# Mutations in a minibinder against a winged helix-turn-helix regulator

The target is a winged helix-turn-helix transcriptional regulator from Paenibacillus, and the binder is an 87-residue miniprotein. All structures and effects on binding described here are computed, and none has been tested by experiment.

Target sequence: MAPPIPPQAGEPGPAAEPAQPAFERAGAGAGAYRRPLRAGDIASGPFLLSAMERRLWKDNVEIVLTPTEWTLVKLLMEREGEGLSRDDILNAVWGRHYVGDLKIVDVNIRRIRQKIEIKPSDPKHIETLWGYGYRWNRSGDQ

Starting binder sequence: MEVYVVRNGKLERDSESFDDLFLAALKIDIFIVKGKNTSIIVYMKDGNIIVTITENGETRTYTYSAKDKQKAWDKFLEGLDKILEEQ

Co-folded model of the target and the binder:
């Protein structure tokens, strides 16, 4: 992705979801996840986050996260639909004693988007709330 | 790293949050982030968002329509991540 112009064109999409196997979606906690749910797990659409194992899967394929990234994803997913300020995120993930710049939040969000979004430059799961922070979106038809 | 804004033709050192500076650059300001080997300049020209990233003396310029600010923001953060990795 080196050339200056291609990012503007948007990437061909995908992907993904329309061609899924004929899964049937029951209500919350449906059997779409191959792994059993355990205490502390968070399920949201294609995502299953395991608190016990500190892991994440999207469409039953593991997304490898650093400990910081996992903690950030957990925070966003457990507050799905709720806008979190950069300060809220910084305090929750890096702690109230962290004295660095808020920019670490933005860079970690980008790193996570690179891992979980079909098009990181047109994100569907983590929304930017301009002038404020970020939100884990409820996928409408999940 | 160093953060600067050009406001009313004056270069000023700035400590505002990057999304506020990015949104300000979408109006008339120019905002600049300098690291060891990487620098980023963000501004508007002819209704487009311009993100210029210079790495080790090589400059690349990315142009986005004003409606694609999320894409421009992502490109800015790509440059910022490189600056953070250099430190």
């Amino acid at each position: 992705m080196a050339p200056p112009i291609p990012p503007q064109a948007g990437e061909p999409g995908p992907a993904a979801e329309p061609a899924q196997p004929a899964f049937e979606r029951a209500g919350a906690g449906a059997g779409a996840y191959r792994r059993p749910l355990r205490a502390g797990d968070i399920a949201s659409g294609p995502f299953l986050l395991s608190a016990m194992e500190r892991r994440l899967w999207k469409d039953n394929v593991e997304i490898v996260l650093t400990p910081t990234e996992w903690t950030l994803v957990k925070l966003l997913m457990e507050r799905e639909g709720e806008g979190l300020s950069r300060d809220d995120i910084l305090n929750a993930v890096w702690g109230r004693h962290y004295v660095g710049d808020l920019k670490i939040v933005d860079v970690n969000i980008r790193r996570i988007r690179q891992k979980i979004e079909i098009k990181p430059s047109d994100p569907k799961h983590i929304e930017t709330l301009w002038g404020y922070g970020y939100r884990w979106n409820r996928s409408g038809d999940q | 790293m160093e953060v600067y804004v050009v406001r009313n033709g004056k270069l000023e050192r700035d400590s505002e949050s990057f999304d506020d500076l990015f949104l300000a650059a979408l109006k008339i300001d120019i905002f600049i982030v300098k690291g060891k080997n990487t620098s980023i300049i963000v501004y508007m020209k002819d209704g487009n968002i311009i993100v210029t990233i210079t790495e080790n003396g090589e400059t690349r310029t990315y142009t986005y329509s004003a409606k694609d600010k999320q894409k421009a923001w992502d490109k800015f953060l790509e440059g910022l991540d490189k600056i953070l990795e250099e430190q």

One side of the target's site is a helix bearing Lys103, Asp106, Val107, Arg110 and Arg111. Beside it lie a loop containing Ser121 and Pro123, a stretch of strand and loop from Thr128 through Trp130 to Tyr134, and Arg86 of another helix. The binder meets this surface mainly with its two helices.

Each mutant is made from, and compared with, the template: the best design so far, initially the starting sequence. All mutations are in the binder, and every residue mentioned with a number of 86 or higher belongs to the target.

## D74G

Asp74, in the binder's second helix, forms a salt bridge and a backbone hydrogen bond with target Arg110 and rests against Ser121. Replacing it with glycine is predicted to be strongly deleterious. The mutant cannot be placed reliably on the target. Glycine removes the charge and tends to destabilize helices, and either effect could contribute.

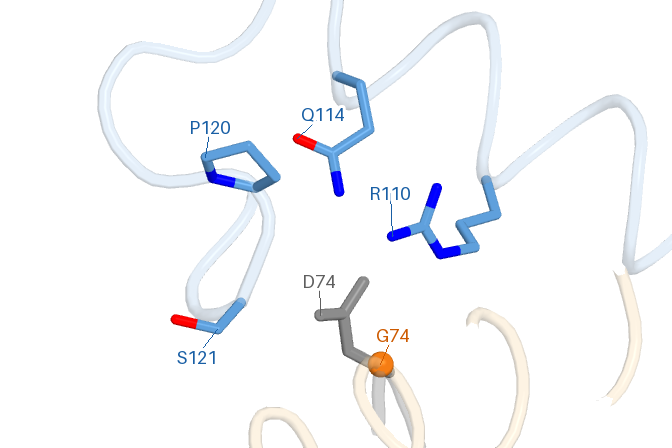
D74G near target Arg110 and Ser121, with the old side chain in gray, the new residue in orange and target residues in blue. The close-ups each come from a single predicted structure, whose polar contacts are dashed; the discussion ignores those that don't recur across predictions.

## W73E

The neighboring Trp73 lies against target Asp106 and Trp130. With glutamate in its place, the modelled interface deteriorates severely. Again no dependable binding arrangement emerges, plausibly because a broad aromatic surface gives way to a negative charge near the acidic Asp106.

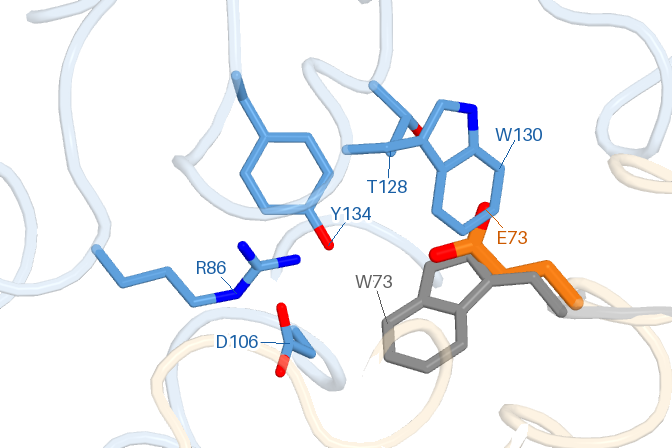
W73E laid onto the template's pose, with target Asp106, Trp130 and Tyr134.

## D19M

In the first helix, Asp19 makes a salt bridge with target Arg86 and hydrogen bonds to the backbone of Gly131 and Tyr132. Methionine here is predicted to strengthen binding greatly, and this mutant becomes the template.

Met19 fits against Arg86, Trp130, Gly131 and Tyr134. Meanwhile Arg86 gains a hydrogen bond from binder Ser17 and a salt bridge from Asp20. The likely advantage is that the binder adds nonpolar packing on the aromatic residues while still supplying the arginine with polar partners.

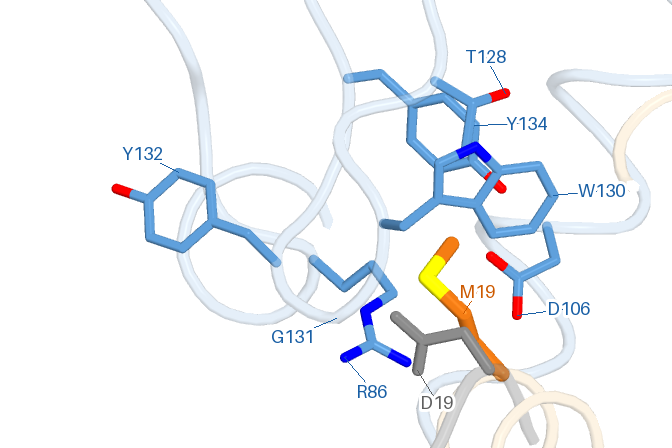
D19M among target Arg86, Trp130, Gly131 and Tyr134.

## L23H+Q70H

Leu23 of the first helix and Gln70 of the second both touch target Trp130; Gln70 also meets Pro123 and hydrogen bonds to Thr128. Changing both to histidine is computed to be highly unfavorable. The histidines still reach Trp130, but position 70 loses Pro123 and Thr128. That loss may explain the result, although greater polarity at position 23 could also matter.

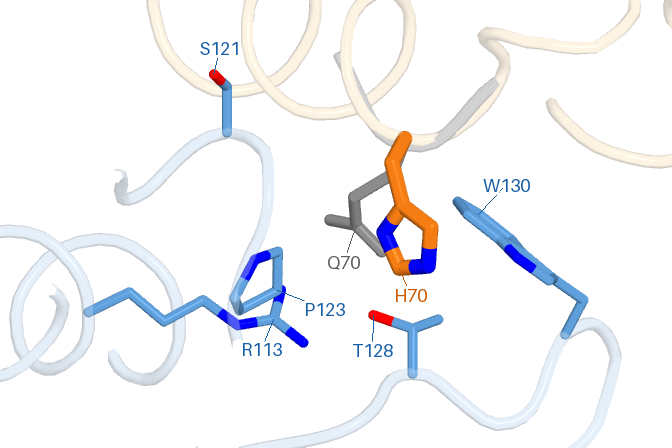
Q70H with target Pro123, Thr128 and Trp130.

## F18M+E58K

Phe18, in the first helix, leans on target Lys103, whereas Glu58 sits on a strand with no lasting target contact. The pair of mutations is predicted to be beneficial, and both are carried forward. Met18 keeps the Lys103 contact, and Lys58 stays off the interface. A flexible methionine may fit the lysine better, or the charge reversal may act indirectly; their contributions cannot be separated.

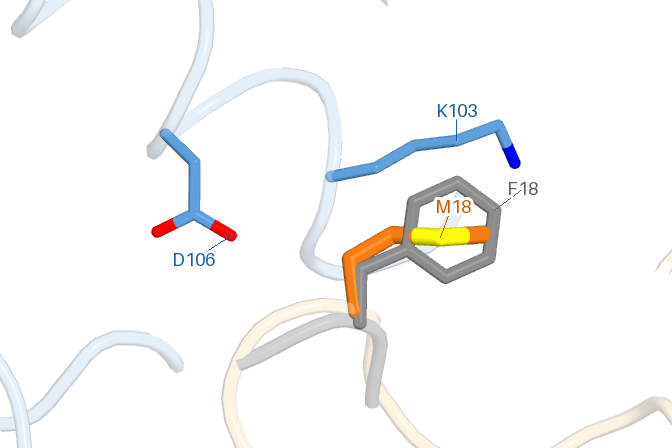
F18M beside target Lys103 and Asp106.

## F22N+D81Q

Phe22 of the first helix contacts target Trp130, while Asp81 of the second touches Val107 and pairs with Arg111. Mutating them together is predicted to weaken binding greatly.

Asn22 has no stable partner, and Gln81 keeps Val107 but trades its salt bridge for a hydrogen bond to Arg110. Elsewhere in the binder, Met19 loses Trp130, Met18 loses Lys103, Met1 moves from Lys103 to Asp101, and Trp73 gains a hydrogen bond to Tyr134. Removing the aromatic ring may unsettle the first helix, though neither mutation is tested alone.

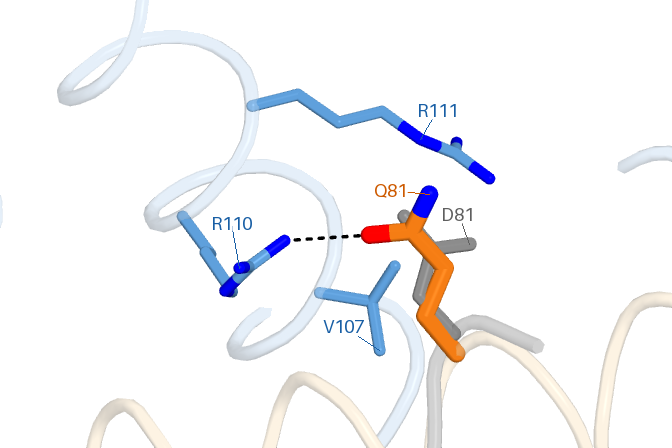
D81Q with target Val107, Arg110 and Arg111.

## L84F

Near the end of the second helix, Leu84 sits against target Lys103 and Val107. Phenylalanine here makes the modelled interface deteriorate sharply. The ring retains Lys103 but touches Ile104 in place of Val107, suggesting that it is too bulky to occupy the leucine's position.

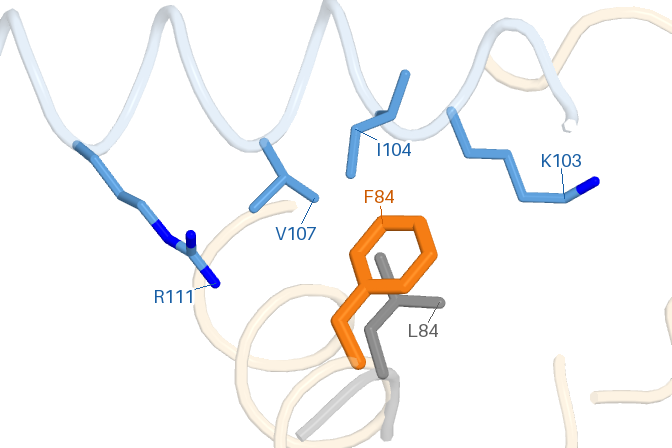
L84F near target Lys103, Ile104 and Val107.

## M19D+D20T

This mutant restores aspartate at position 19, where methionine contacts target Arg86, Trp130, Gly131 and Tyr134, and replaces Asp20, the salt-bridge partner of Arg86. The combination is computed to be unfavorable. Asp19 pairs with Arg86 and hydrogen bonds to the Gly131 backbone, but Thr20 makes no steady contact and binder Ser17 loses its hydrogen bond. The recovered polar interactions apparently do not repay these losses and the lost aromatic contacts.

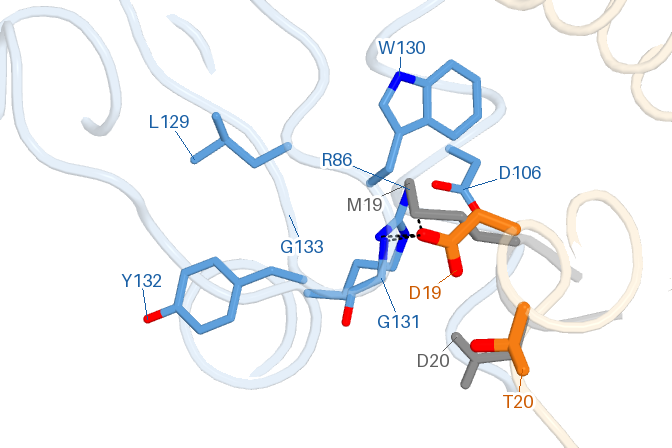
M19D+D20T with target Arg86, Trp130 and Gly131.

## D74V

Asp74, the partner of target Arg110 and Ser121, now becomes valine. The change is predicted to be highly deleterious. Val74 keeps only Ser121, and Arg110 also loses its salt bridge to binder Glu78, pairing with Asp81 instead. Together with the glycine mutant, this suggests that a carboxylate at position 74 holds Arg110 in place, although neither replacement is an ideal helix residue.

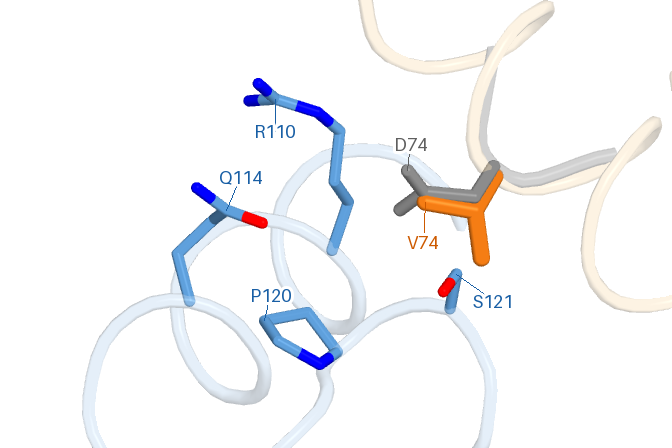
D74V beside target Arg110 and Ser121.

## K69I

Lys69, in the second helix, lies against target Trp130. Isoleucine is predicted to be neutral, so the template keeps lysine. Ile69 preserves the contact, while binder Phe22 loses its own with Trp130. Position 69 probably contributes a hydrocarbon surface, which either side chain can provide.

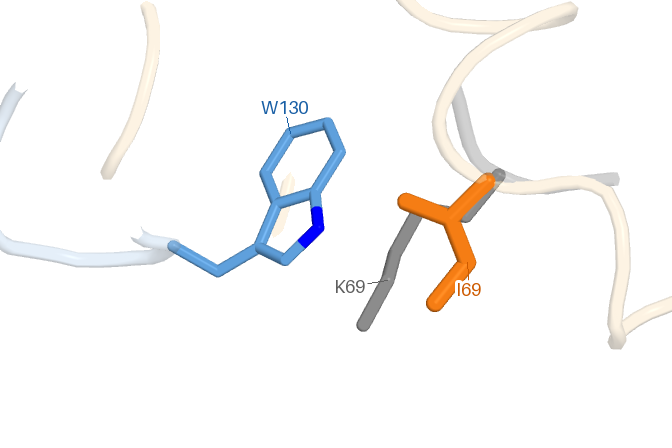
K69I next to target Trp130.

## I28G

Ile28 occupies a binder loop and has no persistent contact with the target. On mutation to glycine the modelled interface improves, and Gly28 joins the template. The glycine does not engage the target either, so contacts do not explain the gain. Greater freedom in the loop backbone is one possibility.

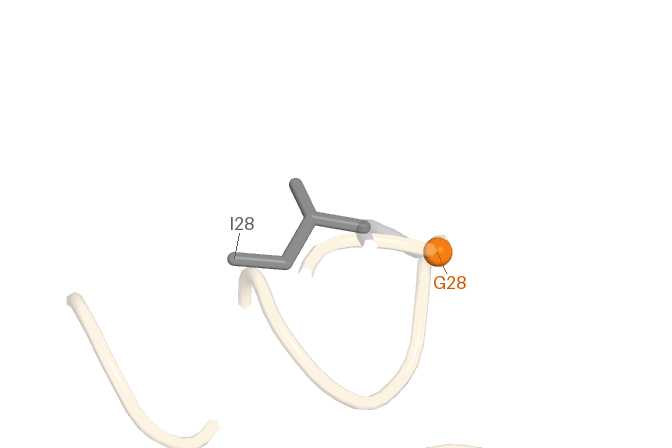
I28G, with no target residue close enough to be drawn.

## Q70M+W73L

Both residues touch target Trp130, with Gln70 also engaging Pro123 and Thr128, and Trp73 reaching Asp106. The double mutation is predicted to weaken binding substantially. Met70 retains its packing but lacks the Thr128 hydrogen bond, and Leu73 reaches only Trp130. Binder Met19 also loses Gly131 and Tyr134, and Asp74 loses Ser121. Hydrophobicity alone seems insufficient here, though the cost cannot be assigned to either mutation.

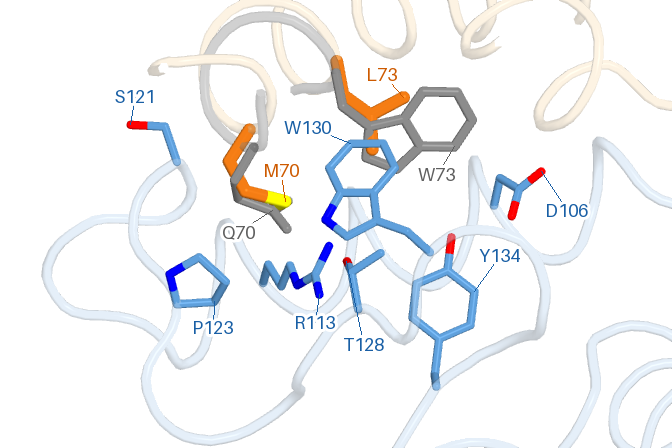
Q70M+W73L among target Asp106, Pro123, Thr128 and Trp130.

## L77Y

Leu77, midway along the second helix, nestles against target Asp106 and Arg110. Tyrosine is computed to be very unfavorable. The binder no longer adopts a well-defined position on the target, perhaps because the long, rigid ring cannot fit between the opposing helices.

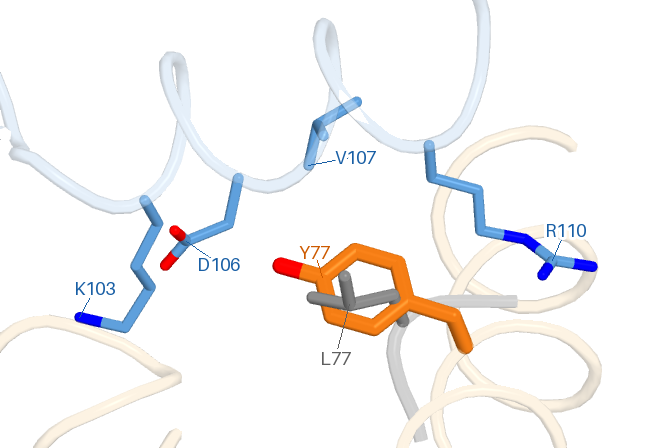
L77Y with target Asp106, Val107 and Arg110.

## L77I

The same leucine, against Asp106 and Arg110, is next exchanged for its isomer. Predicted binding is essentially unchanged, and Leu77 stays. Ile77 keeps both contacts and adds Val107. Binder Asp74 gains packing against Arg110 and Glu85 pairs with Arg111, while Leu84 loses Val107. The contrast with tyrosine suggests that this space accepts aliphatic side chains of about leucine's size.

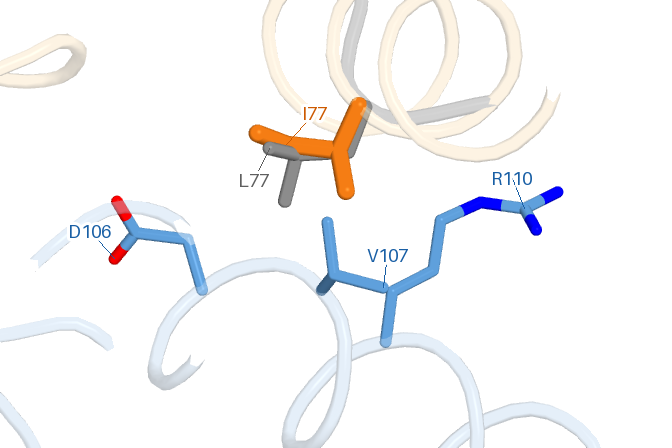
L77I beside target Asp106, Val107 and Arg110.

## D81M

Asp81 touches target Val107 and forms a salt bridge with Arg111. Substituting methionine is predicted to be neutral and is not carried forward. Met81 lies along Val107, Arg110 and Arg111, while binder Leu80 and Leu84 both lose Val107. The new packing may roughly balance what is given up.

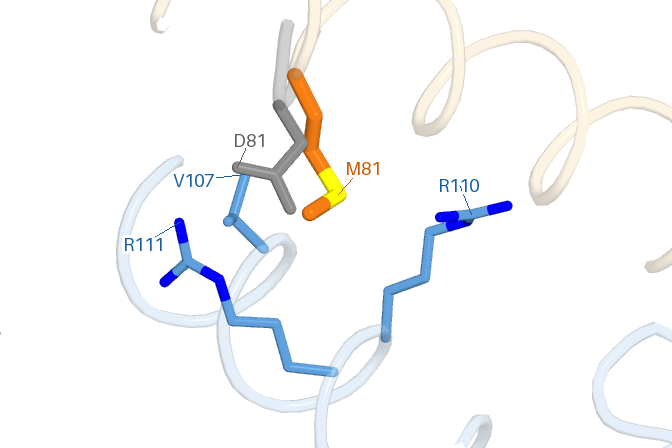
D81M near target Val107, Arg110 and Arg111.

## D81Y

Tyrosine now replaces Asp81 beside target Val107 and Arg111. The modelled interface deteriorates. Tyr81 touches Val107 and hydrogen bonds to Arg111; binder Asp74 gains packing on Arg110, and Leu84 loses Val107. Those last two shifts also occur in the neutral L77I mutant, so the bulk of the ring is a more plausible cause.

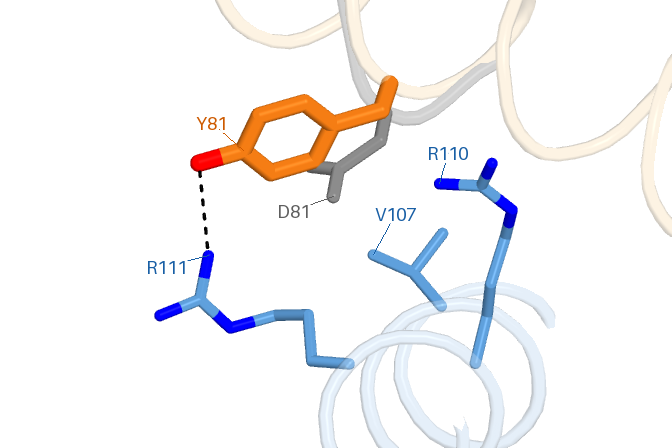
D81Y with target Val107, Arg110 and Arg111.

## E78F

Glu78, in the second helix, lies along target Arg110 and forms a salt bridge with it. Phenylalanine is computed to make little difference, leaving the template as it is. The ring still contacts Arg110. Packing against the arginine may compensate for the lost charge, or this bridge may matter little while Asp74 is present.

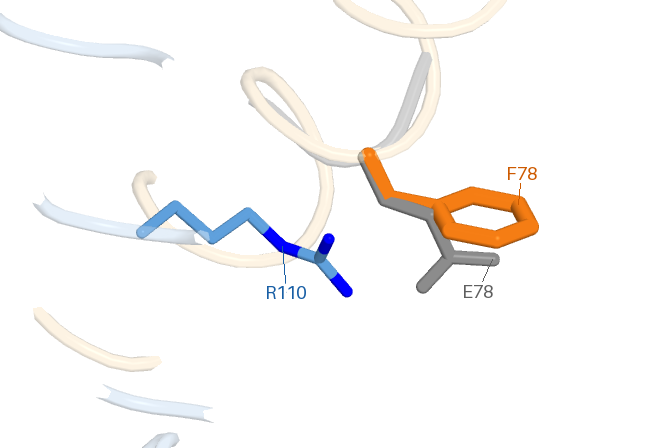
E78F next to target Arg110.

## S17A

Ser17, in the loop before the first helix, hydrogen bonds to target Arg86. With alanine the modelled interface is about as good as before, and serine is retained. Ala17 gives up the bond and touches Leu102 instead. The hydroxyl appears dispensable, perhaps because binder Asp20 still pairs with Arg86.

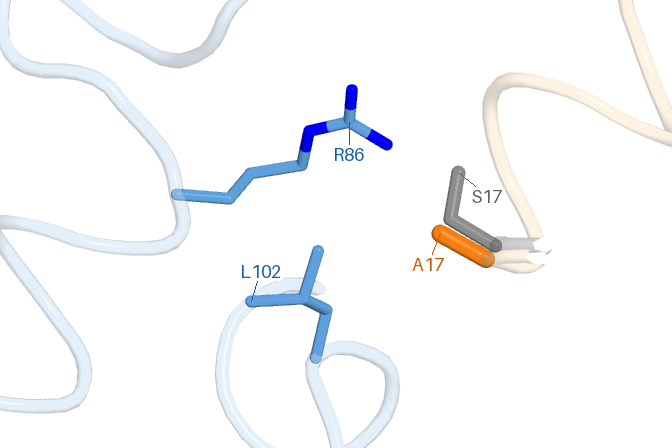
S17A with target Arg86 and Leu102.

## D14S+D81A

Asp14 lies in a loop without a regular target partner, whereas Asp81 engages Val107 and Arg111. Removing both charges is predicted to be neutral, and neither mutation is kept. Neither Ser14 nor Ala81 makes a sustained contact. Unless the two effects cancel, the Arg111 salt bridge contributes little, in agreement with D81M.

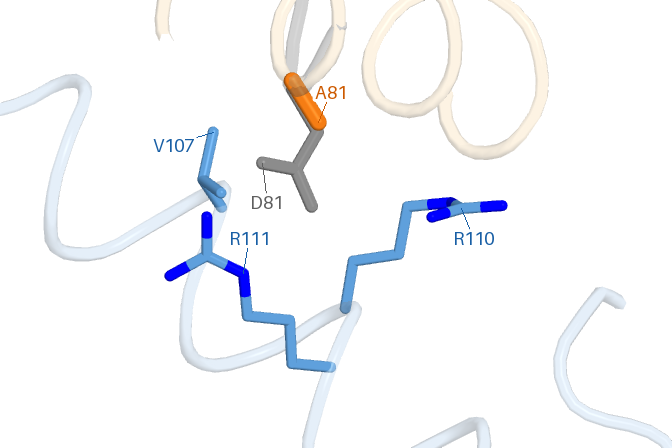
D81A near target Val107, Arg110 and Arg111.

## The resulting design and its interface

The best design carries F18M+D19M+I28G+E58K. It is predicted to bind far better than the starting sequence, and its interface is modelled with confidence.

Final binder sequence: MEVYVVRNGKLERDSESMMDLFLAALKGDIFIVKGKNTSIIVYMKDGNIIVTITENGKTRTYTYSAKDKQKAWDKFLEGLDKILEEQ

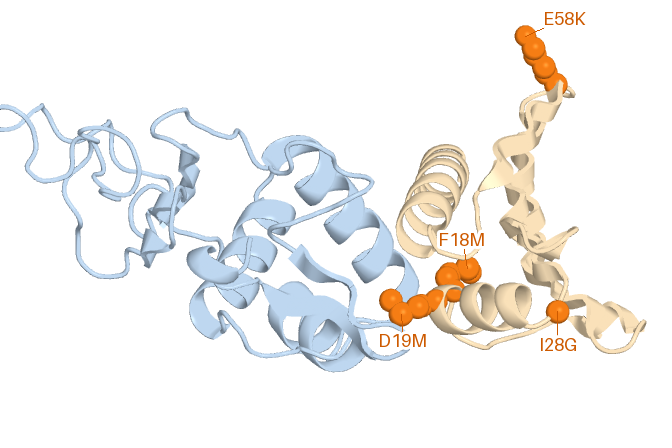
The whole final complex, with the target in pale blue, the binder in pale orange and the side chains that differ from the start as orange spheres.

The predictions favor a binder that surrounds target Trp130 with nonpolar surface. Methionine is preferred to aspartate at binder position 19, with Asp20 nearby to pair with Arg86, and position 73 favors its large tryptophan. Phe22, Leu23 and the hydrogen-bonding Gln70 are also worth keeping, although the evidence for them comes only from double mutants.

Along the target helix, the models favor aspartate at position 74 to hold Arg110, leucine or isoleucine at 77, and leucine at 84. Positions 17, 69, 78 and 81 tolerate some change. Gly28 and the combination of Met18 with Lys58 are computed to help, for reasons the contacts leave open.

The predictions argue against aromatic rings at positions 77, 81 and 84, a negative charge at 73, and loss of the carboxylate at 74. Although the site is rich in arginine, its salt bridges appear unequal in value: the models tolerate losing the one at position 78 or 81, but both replacements of Asp74 are strongly unfavorable.